# Designing a minibinder for a halobacterial universal stress protein

The target is a nucleotide-binding universal stress protein of the UspA family, from Halobacteria.

Target sequence: MIDTVVVATDGSASVRRAVDVALDLADRFDAEVHALYVIDESEVEASPEELRQDLHGALEESGQEALDGVRERTDREVVTEVREGRPADEISAYAREIDADVVATGTRGRHGEHRFLLGSVAERVVRSCPVPVLSVRQLA

Starting binder sequence: KKNLVIVITYYDEDNGELVYIYFNIKGKSSISKEEFEKFIKSEEIKEFVEFFKDKFGDGDIKVFYFIID

The two are predicted to dock like this:
Amino acid sequence: MIDTVVVATDGSASVRRAVDVALDLADRFDAEVHALYVIDESEVEASPEELRQDLHGALEESGQEALDGVRERTDREVVTEVREGRPADEISAYAREIDADVVATGTRGRHGEHRFLLGSVAERVVRSCPVPVLSVRQLA
Amino acid sequence: KKNLVIVITYYDEDNGELVYIYFNIKGKSSISKEEFEKFIKSEEIKEFVEFFKDKFGDGDIKVFYFIID
């Protein structure tokens, strides 16, 4: 039974296909949709100290735009959430918190023979997430 | 501490895309042929396979697995 779908989005065009497939999955099973954006702490901490607050604000604004983008692509109600931390850890923790049944996340994997065929964040999500992980890879 | 990851892959010919569902079975380091066949016939897998067929048509569906640390 699929009752709850989490979509982990960074707002990029590359994740849009995973978002669309996840929304269609939710339509098929009449599932709740949660859209999650994670502010990557490592990106903020890599910035000069005097710029960190501005960068954090920009990432939060960008995250809200990404979440709004998910809402615009469906008639279903979407619960939106912004978290801060390491993306794979926060995605996995959120899925556990809300008792999700599936997590969708984007990838730009170009490795034909790679064991996951995923980007590093998605691979870490598959390792740590308590539920199945959906992804989409564009083949050029 | 090894984990078994089972992967269902569907090729969406119309969009030139691969759709993947990954199942991480934590704490399992091997799987017999009988266990694998039972898993791919389970209700959980069947729901995803039917979804792919309905959404994308009669595309190529492949199922395989990895062992990860």

All structures and outcomes here are computed predictions, and none has been checked by experiment.

1. What do Y22Q and N24E do to the binder's second strand? Tyr22 packs against the target's Leu118, Val126 and Val133, while Asn24 hydrogen-bonds to the backbone of target Val126 and Arg127. The design comes out behind in the prediction, so the starting sequence remains the baseline. Gln22 keeps its backbone pairing with Val133 but loses the packing there, and Glu24 merely rests against Arg127. The lost hydrogen bonds may matter, since glutamate lacks the amide that lets asparagine donate to backbone carbonyls.

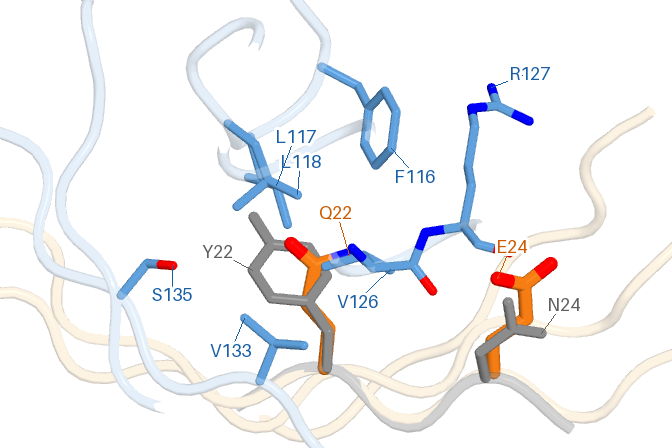
Y22Q and N24E near target Leu118, Val126, Arg127 and Val133, with old side chains gray, new ones orange and target residues blue. Throughout, dashed lines are the polar contacts of just the one model drawn; a bond that most other predictions lack is treated as absent in the text.

2. How does the binder respond to Y20F, I21V and E50D? Tyr20 lies against target Leu117 and pairs with the backbone of target Ser135. Ile21 contacts target Leu134, and Glu50, on the binder's second helix, grazes target Arg28. The result is a predicted gain, and all three substitutions enter the baseline. The new residues keep the same partners, while binder Glu47 adds a hydrogen bond to the backbone of target Met1. These similar contacts do not reveal why the design improves.

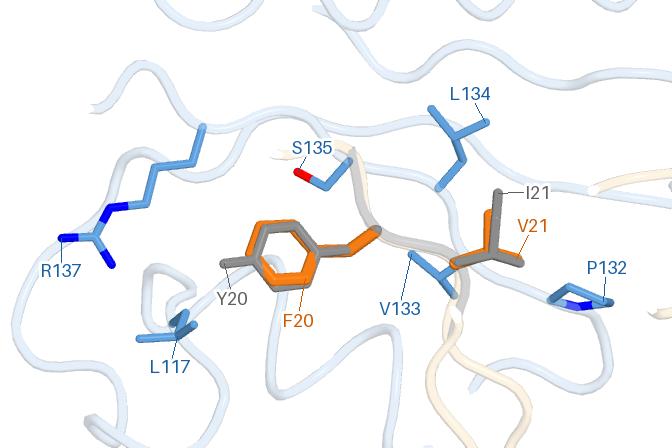
Y20F and I21V beside target Leu117, Leu134 and Ser135.

3. What follows from V19A, F20E and F23Y, all on the second strand? Val19, Phe20 and Phe23 sit against the target's Val136, Leu117 and Pro132, respectively. The calculation finds little difference, and the baseline stands. Ala19 hardly reaches the target, Tyr23 stays on Pro132, and Glu20 trades Leu117 for a salt bridge with target Arg137. The new charge pair may offset the lost nonpolar contact.

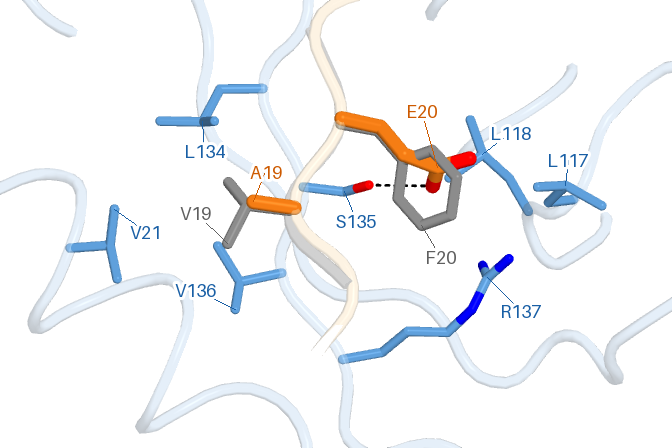
F20E and V19A near target Leu117, Val136 and Arg137.

4. What is the effect of F23M, N24K and K55L? Phe23 touches target Pro132, Asn24 bonds to the backbone of target Val126 and Arg127, and Lys55, on the second helix, forms a salt bridge with target Asp24. This design is far inferior by the score and is set aside. Met23 still meets Pro132, Lys24 bonds only to Arg127, and Leu55 touches Asp24 without a charge pair. Both replacements of Asn24 so far accompany losses, suggesting that its short amide fits well, though neither is tested alone.

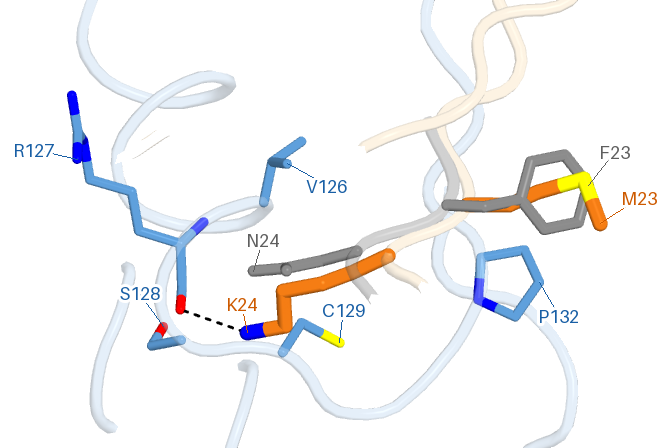
N24K and F23M beside target Val126, Arg127 and Pro132.

5. How does the second helix take F51M and D54Y? Phe51 spreads across Val21, Asp24, Leu25 and Arg28 of a target helix, and Asp54 makes a salt bridge with that arginine. A large predicted loss leaves the baseline in place. Met51 reaches only Leu25 and Arg28, Tyr54 just brushes Arg28, and binder Phe48 loses target Leu25. Giving up both a broad ring and a charge pair probably loosens the contact between the helices.

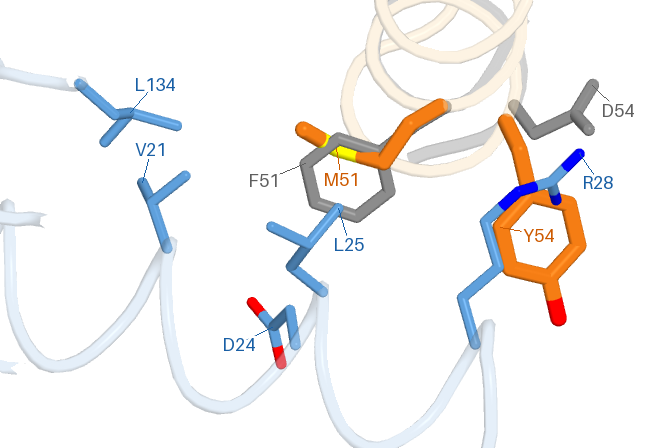
F51M and D54Y facing target Val21, Asp24, Leu25 and Arg28.

6. What happens near the binder's C-terminus with F66Y and D69A? Phe66, on the third strand, contacts target Phe116, and the terminal Asp69 skims target Arg127. The design is level by the score, so neither substitution is kept. Tyr66 leaves Phe116 and only grazes target Val126, while the backbone of Ala69 hydrogen-bonds to Arg127. This edge of the interface seems to tolerate rearrangement.

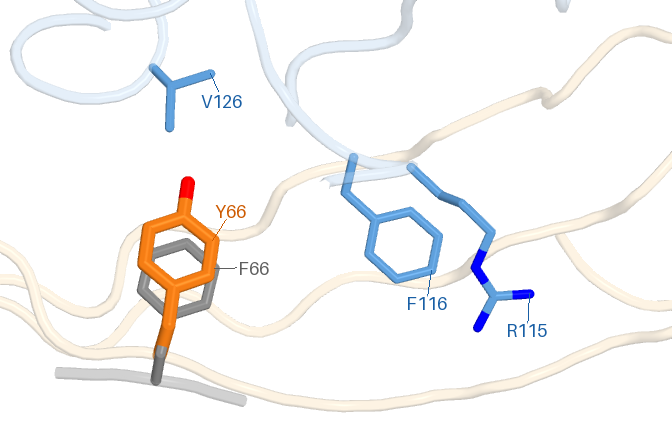
F66Y near target Arg115, Phe116 and Val126.

7. Where do L18Y, K55N and I68L lead? Leu18 pairs with the backbone of target Arg137 and leans on target Leu139. Lys55 bridges to target Asp24, and Ile68 contacts target Phe116 and Arg127. The prediction barely moves, and the baseline holds. Tyr18 preserves the leucine's contacts, Leu68 exchanges Phe116 for target Glu123, and Asn55 makes only glancing contact. The Lys55 salt bridge appears dispensable, perhaps because water competes for surface charges.

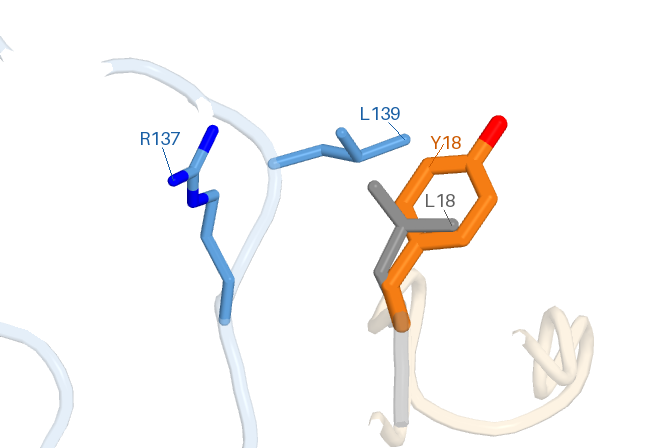
L18Y beside target Arg137 and Leu139.

8. What comes of G16N and E47Q? Gly16, at the start of the second strand, pairs with the backbone of target Leu139. Glu47, on the second helix, bonds to the backbone of target Met1 and touches target Phe29. The design is favored by the calculation and becomes the baseline. Asn16 keeps the pairing, packs against Leu139 and adds hydrogen bonds with target Gln138 and Ala140. Gln47 retains its partners and also reaches target Ile2. Better anchoring of the target's tail, a neutral residue beside its nonpolar Ile2 and Phe29, or both could explain the gain.

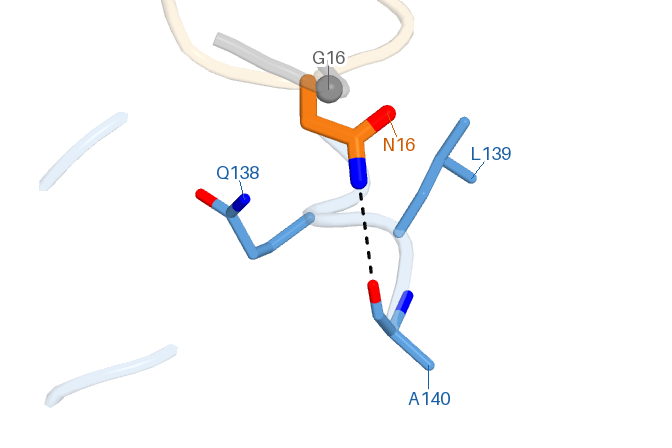
G16N alongside target Gln138, Leu139 and Ala140.

9. How do N15M and V21Y fare? Asn15, in the loop before the second strand, bonds through its backbone to target Gln138, and binder Val21 sits against target Leu134. The design falls far behind in the prediction and is dropped. Met15 keeps the backbone bond. Tyr21 extends to target Val102 and Pro132 as well as Leu134, but binder Gln47 loses target Met1 and Ile2. The bulky ring may displace the binder's helix, so touching more residues need not mean fitting better.

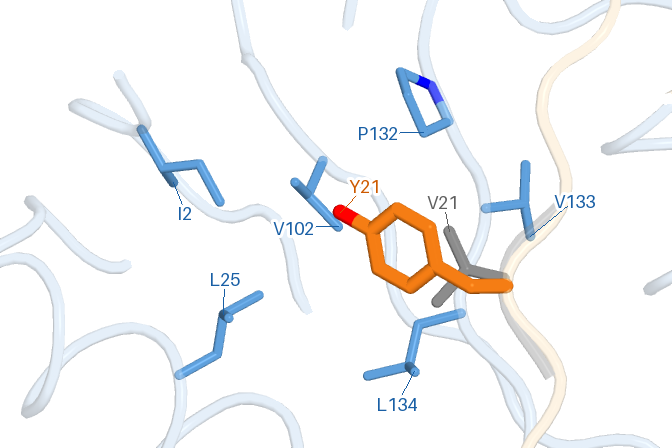
V21Y among target Ile2, Val102, Pro132 and Leu134.

10. What do N16D and F20I change? Asn16 engages the target's Gln138, Leu139 and Ala140, while Phe20 contacts the target's Leu117 and Arg137 and pairs with its Ser135. There is no clear predicted gain or loss, and the baseline is retained. Asp16 and Ile20 keep only their backbone pairing with Leu139 and Ser135. That pairing may matter more than either side chain, which cautions against crediting the earlier gain to Asn16's added contacts alone.

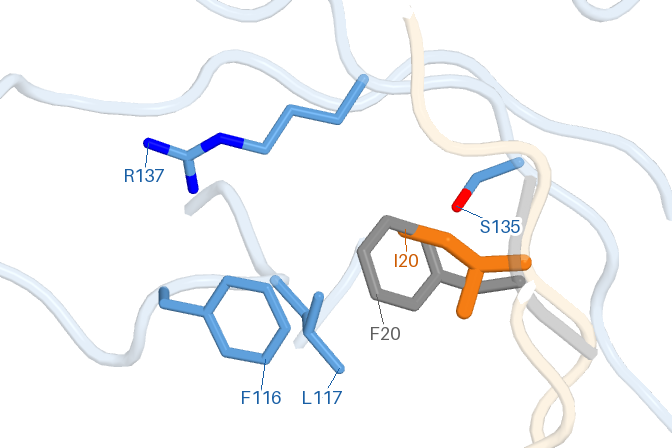
F20I near target Leu117, Ser135 and Arg137.

11. What results from E17N, F23Y and F56Y? Binder Glu17 forms a salt bridge with target Arg17 and contacts target Val136 and Gln138. Phe23 meets target Pro132, and Phe56, on the second helix, meets target Val21. The design ties with the baseline by the score and is not adopted. Asn17 loses Arg17, Tyr23 stays on Pro132, and Tyr56 shifts to hydrogen-bond with target Asp24. Binder Val19 picks up target Val21 and Leu134, so new contacts may balance the missing salt bridge.

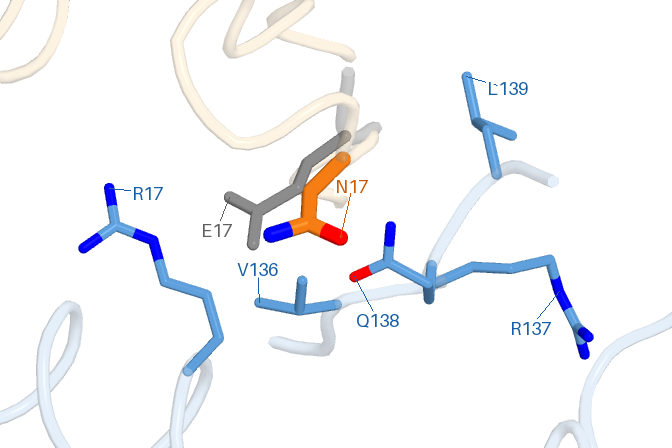
E17N near target Arg17, Val136 and Gln138.

12. How do the larger rings of Y22W and F56W behave? Tyr22 packs against target Leu118, Val126 and Val133, and in this baseline also bonds to the backbone of target Phe116. Phe56 touches target Val21. The calculation rates the design about equal, leaving the baseline unchanged. Trp22 keeps the packing, extends it to Phe116 and hydrogen-bonds to target Ser135 instead, while Trp56 stays on Val21. Both sites apparently have room for tryptophan, with no evident benefit.

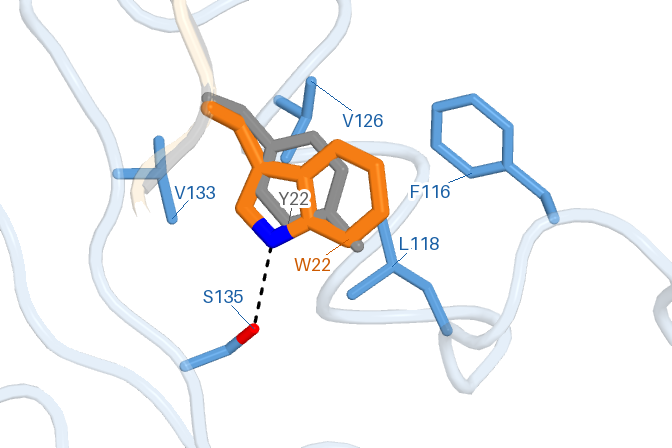
Y22W among target Phe116, Leu118, Val126, Val133 and Ser135.

13. What about V21H together with F51M? Binder Val21 rests on target Leu134, and Phe51 covers the target's Val21, Asp24, Leu25 and Arg28. The design is strongly disfavored by the calculation and is discarded. No reliable binding arrangement emerges, so its contacts cannot be read. A polar ring beside Leu134 and the removal of Phe51 are both plausible causes, as each position has already figured in a large loss.

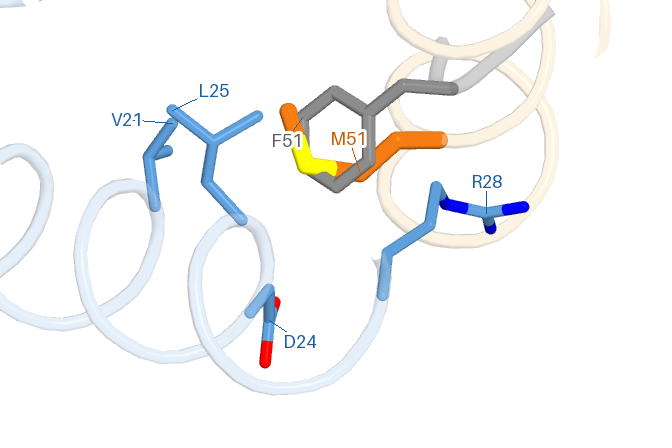
F51M with target Val21, Asp24, Leu25 and Arg28.

14. What do the leucines of K55L, F56L and I68L bring? Lys55 bridges to target Asp24, Phe56 contacts target Val21, and Ile68 lies against target Arg127. The predicted outcome is essentially unchanged, and so is the baseline. Leu55 touches Asp24 without the salt bridge, Leu56 has no consistent partner, and Leu68 adds target Glu123. Because K55L is tolerated here, the loss in design 4 more likely stems from position 23 or 24.

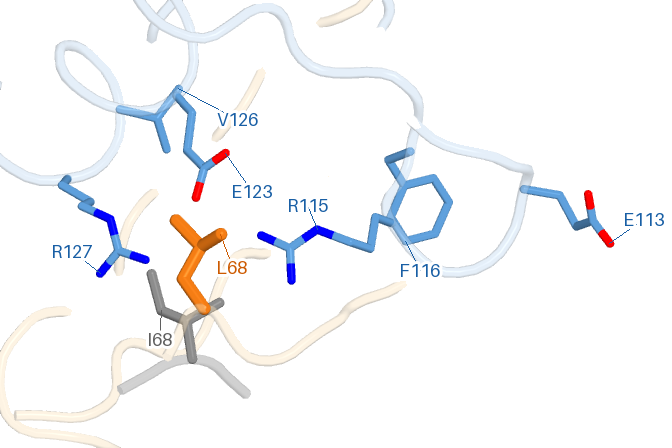
I68L near target Phe116, Glu123 and Arg127.

15. How does the interface respond to F51L and I68R? Phe51 spans the target's Val21, Asp24, Leu25 and Arg28, and Ile68 contacts target Arg127. The predicted loss is large, and the baseline stays. Leu51 retains only Asp24 and Leu25. Arg68 gains a salt bridge with target Glu123 but sits near the like-charged Arg127. Repulsion may contribute, yet every design lacking Phe51 has fared badly, pointing to a need for its broad ring.

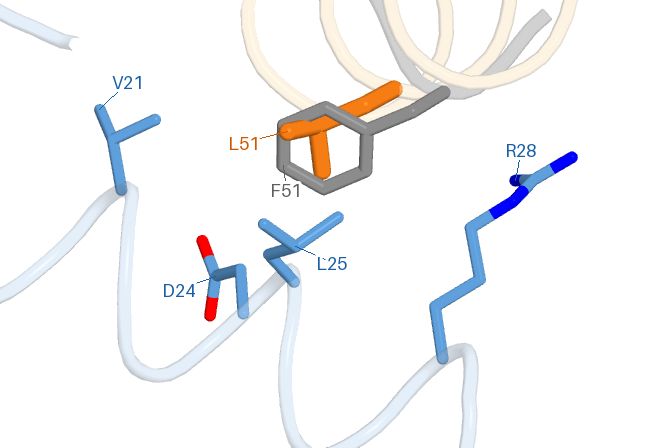
F51L facing target Val21, Asp24, Leu25 and Arg28.

16. What is the effect of N15R and Y22H? Asn15 bonds through its backbone to target Gln138. Tyr22 bonds to the backbone of target Phe116 and packs against target Leu118, Val126 and Val133. The design is superior by the score, and both substitutions join the baseline. Arg15 keeps its bond and lies against target Arg17 despite their like charges. His22 gives up packing on Val133 but keeps the backbone pairing there and its other contacts, while binder Phe20 gains Leu118. A smaller ring may let the strand settle better, although the contacts do not establish which substitution helps.

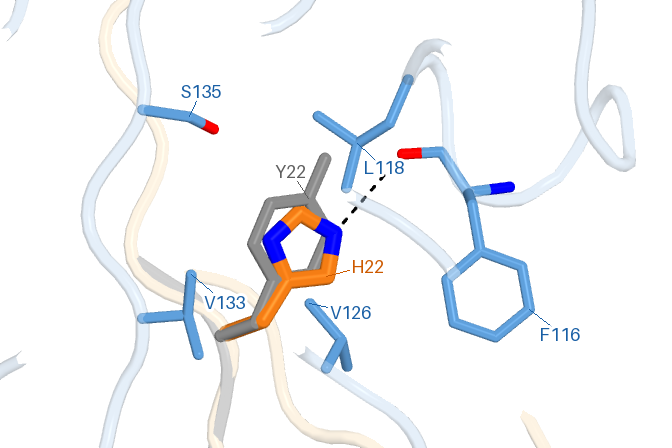
Y22H among target Phe116, Leu118, Val126 and Val133.

The best design overall is design 16, which carries N15R, G16N, Y20F, I21V, Y22H, E47Q and E50D. It comes out far ahead of the start in the prediction, with a confidently modelled interface.

Final binder sequence: KKNLVIVITYYDEDRNELVFVHFNIKGKSSISKEEFEKFIKSEEIKQFVDFFKDKFGDGDIKVFYFIID

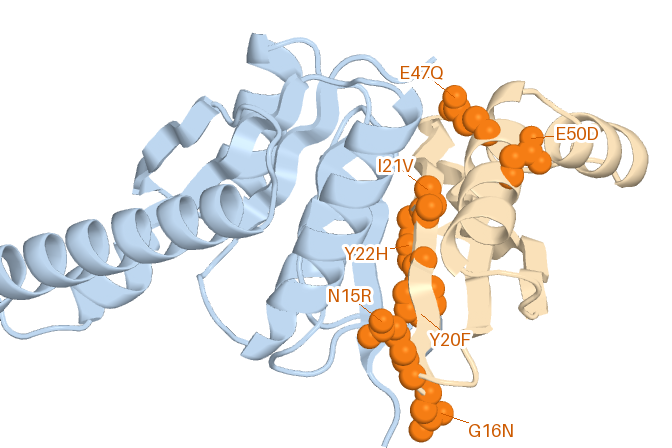
The whole final complex, with the target pale blue, the binder pale orange and side chains that differ from the start as orange spheres.

Against this target, the predictions favor a strand that pairs through binder positions 16, 18, 20 and 22 with the backbone of target Leu139, Arg137, Ser135 and Val133. Side chains at 16, 18 and 20 can vary. The preferred pattern has a compact aliphatic residue at binder position 21 against target Leu134, and aromatic rings at 22 and 23, with the one at 22 able to hydrogen-bond. Asparagine at 24 suits the backbone of target Val126 and Arg127.

On the binder's helix, the predictions favor Phe51 across the target's helix, with Phe48 against target Ile2 and Leu25, Gln47 near target Met1 and Asp54 opposite target Arg28. The salt bridges from binder Glu17 and Lys55 appear optional.

The changes to avoid are tyrosine or histidine at binder position 21, long charged residues at 24, and methionine or leucine at 51. Since every design combines substitutions, these preferences are inferences from recurring patterns.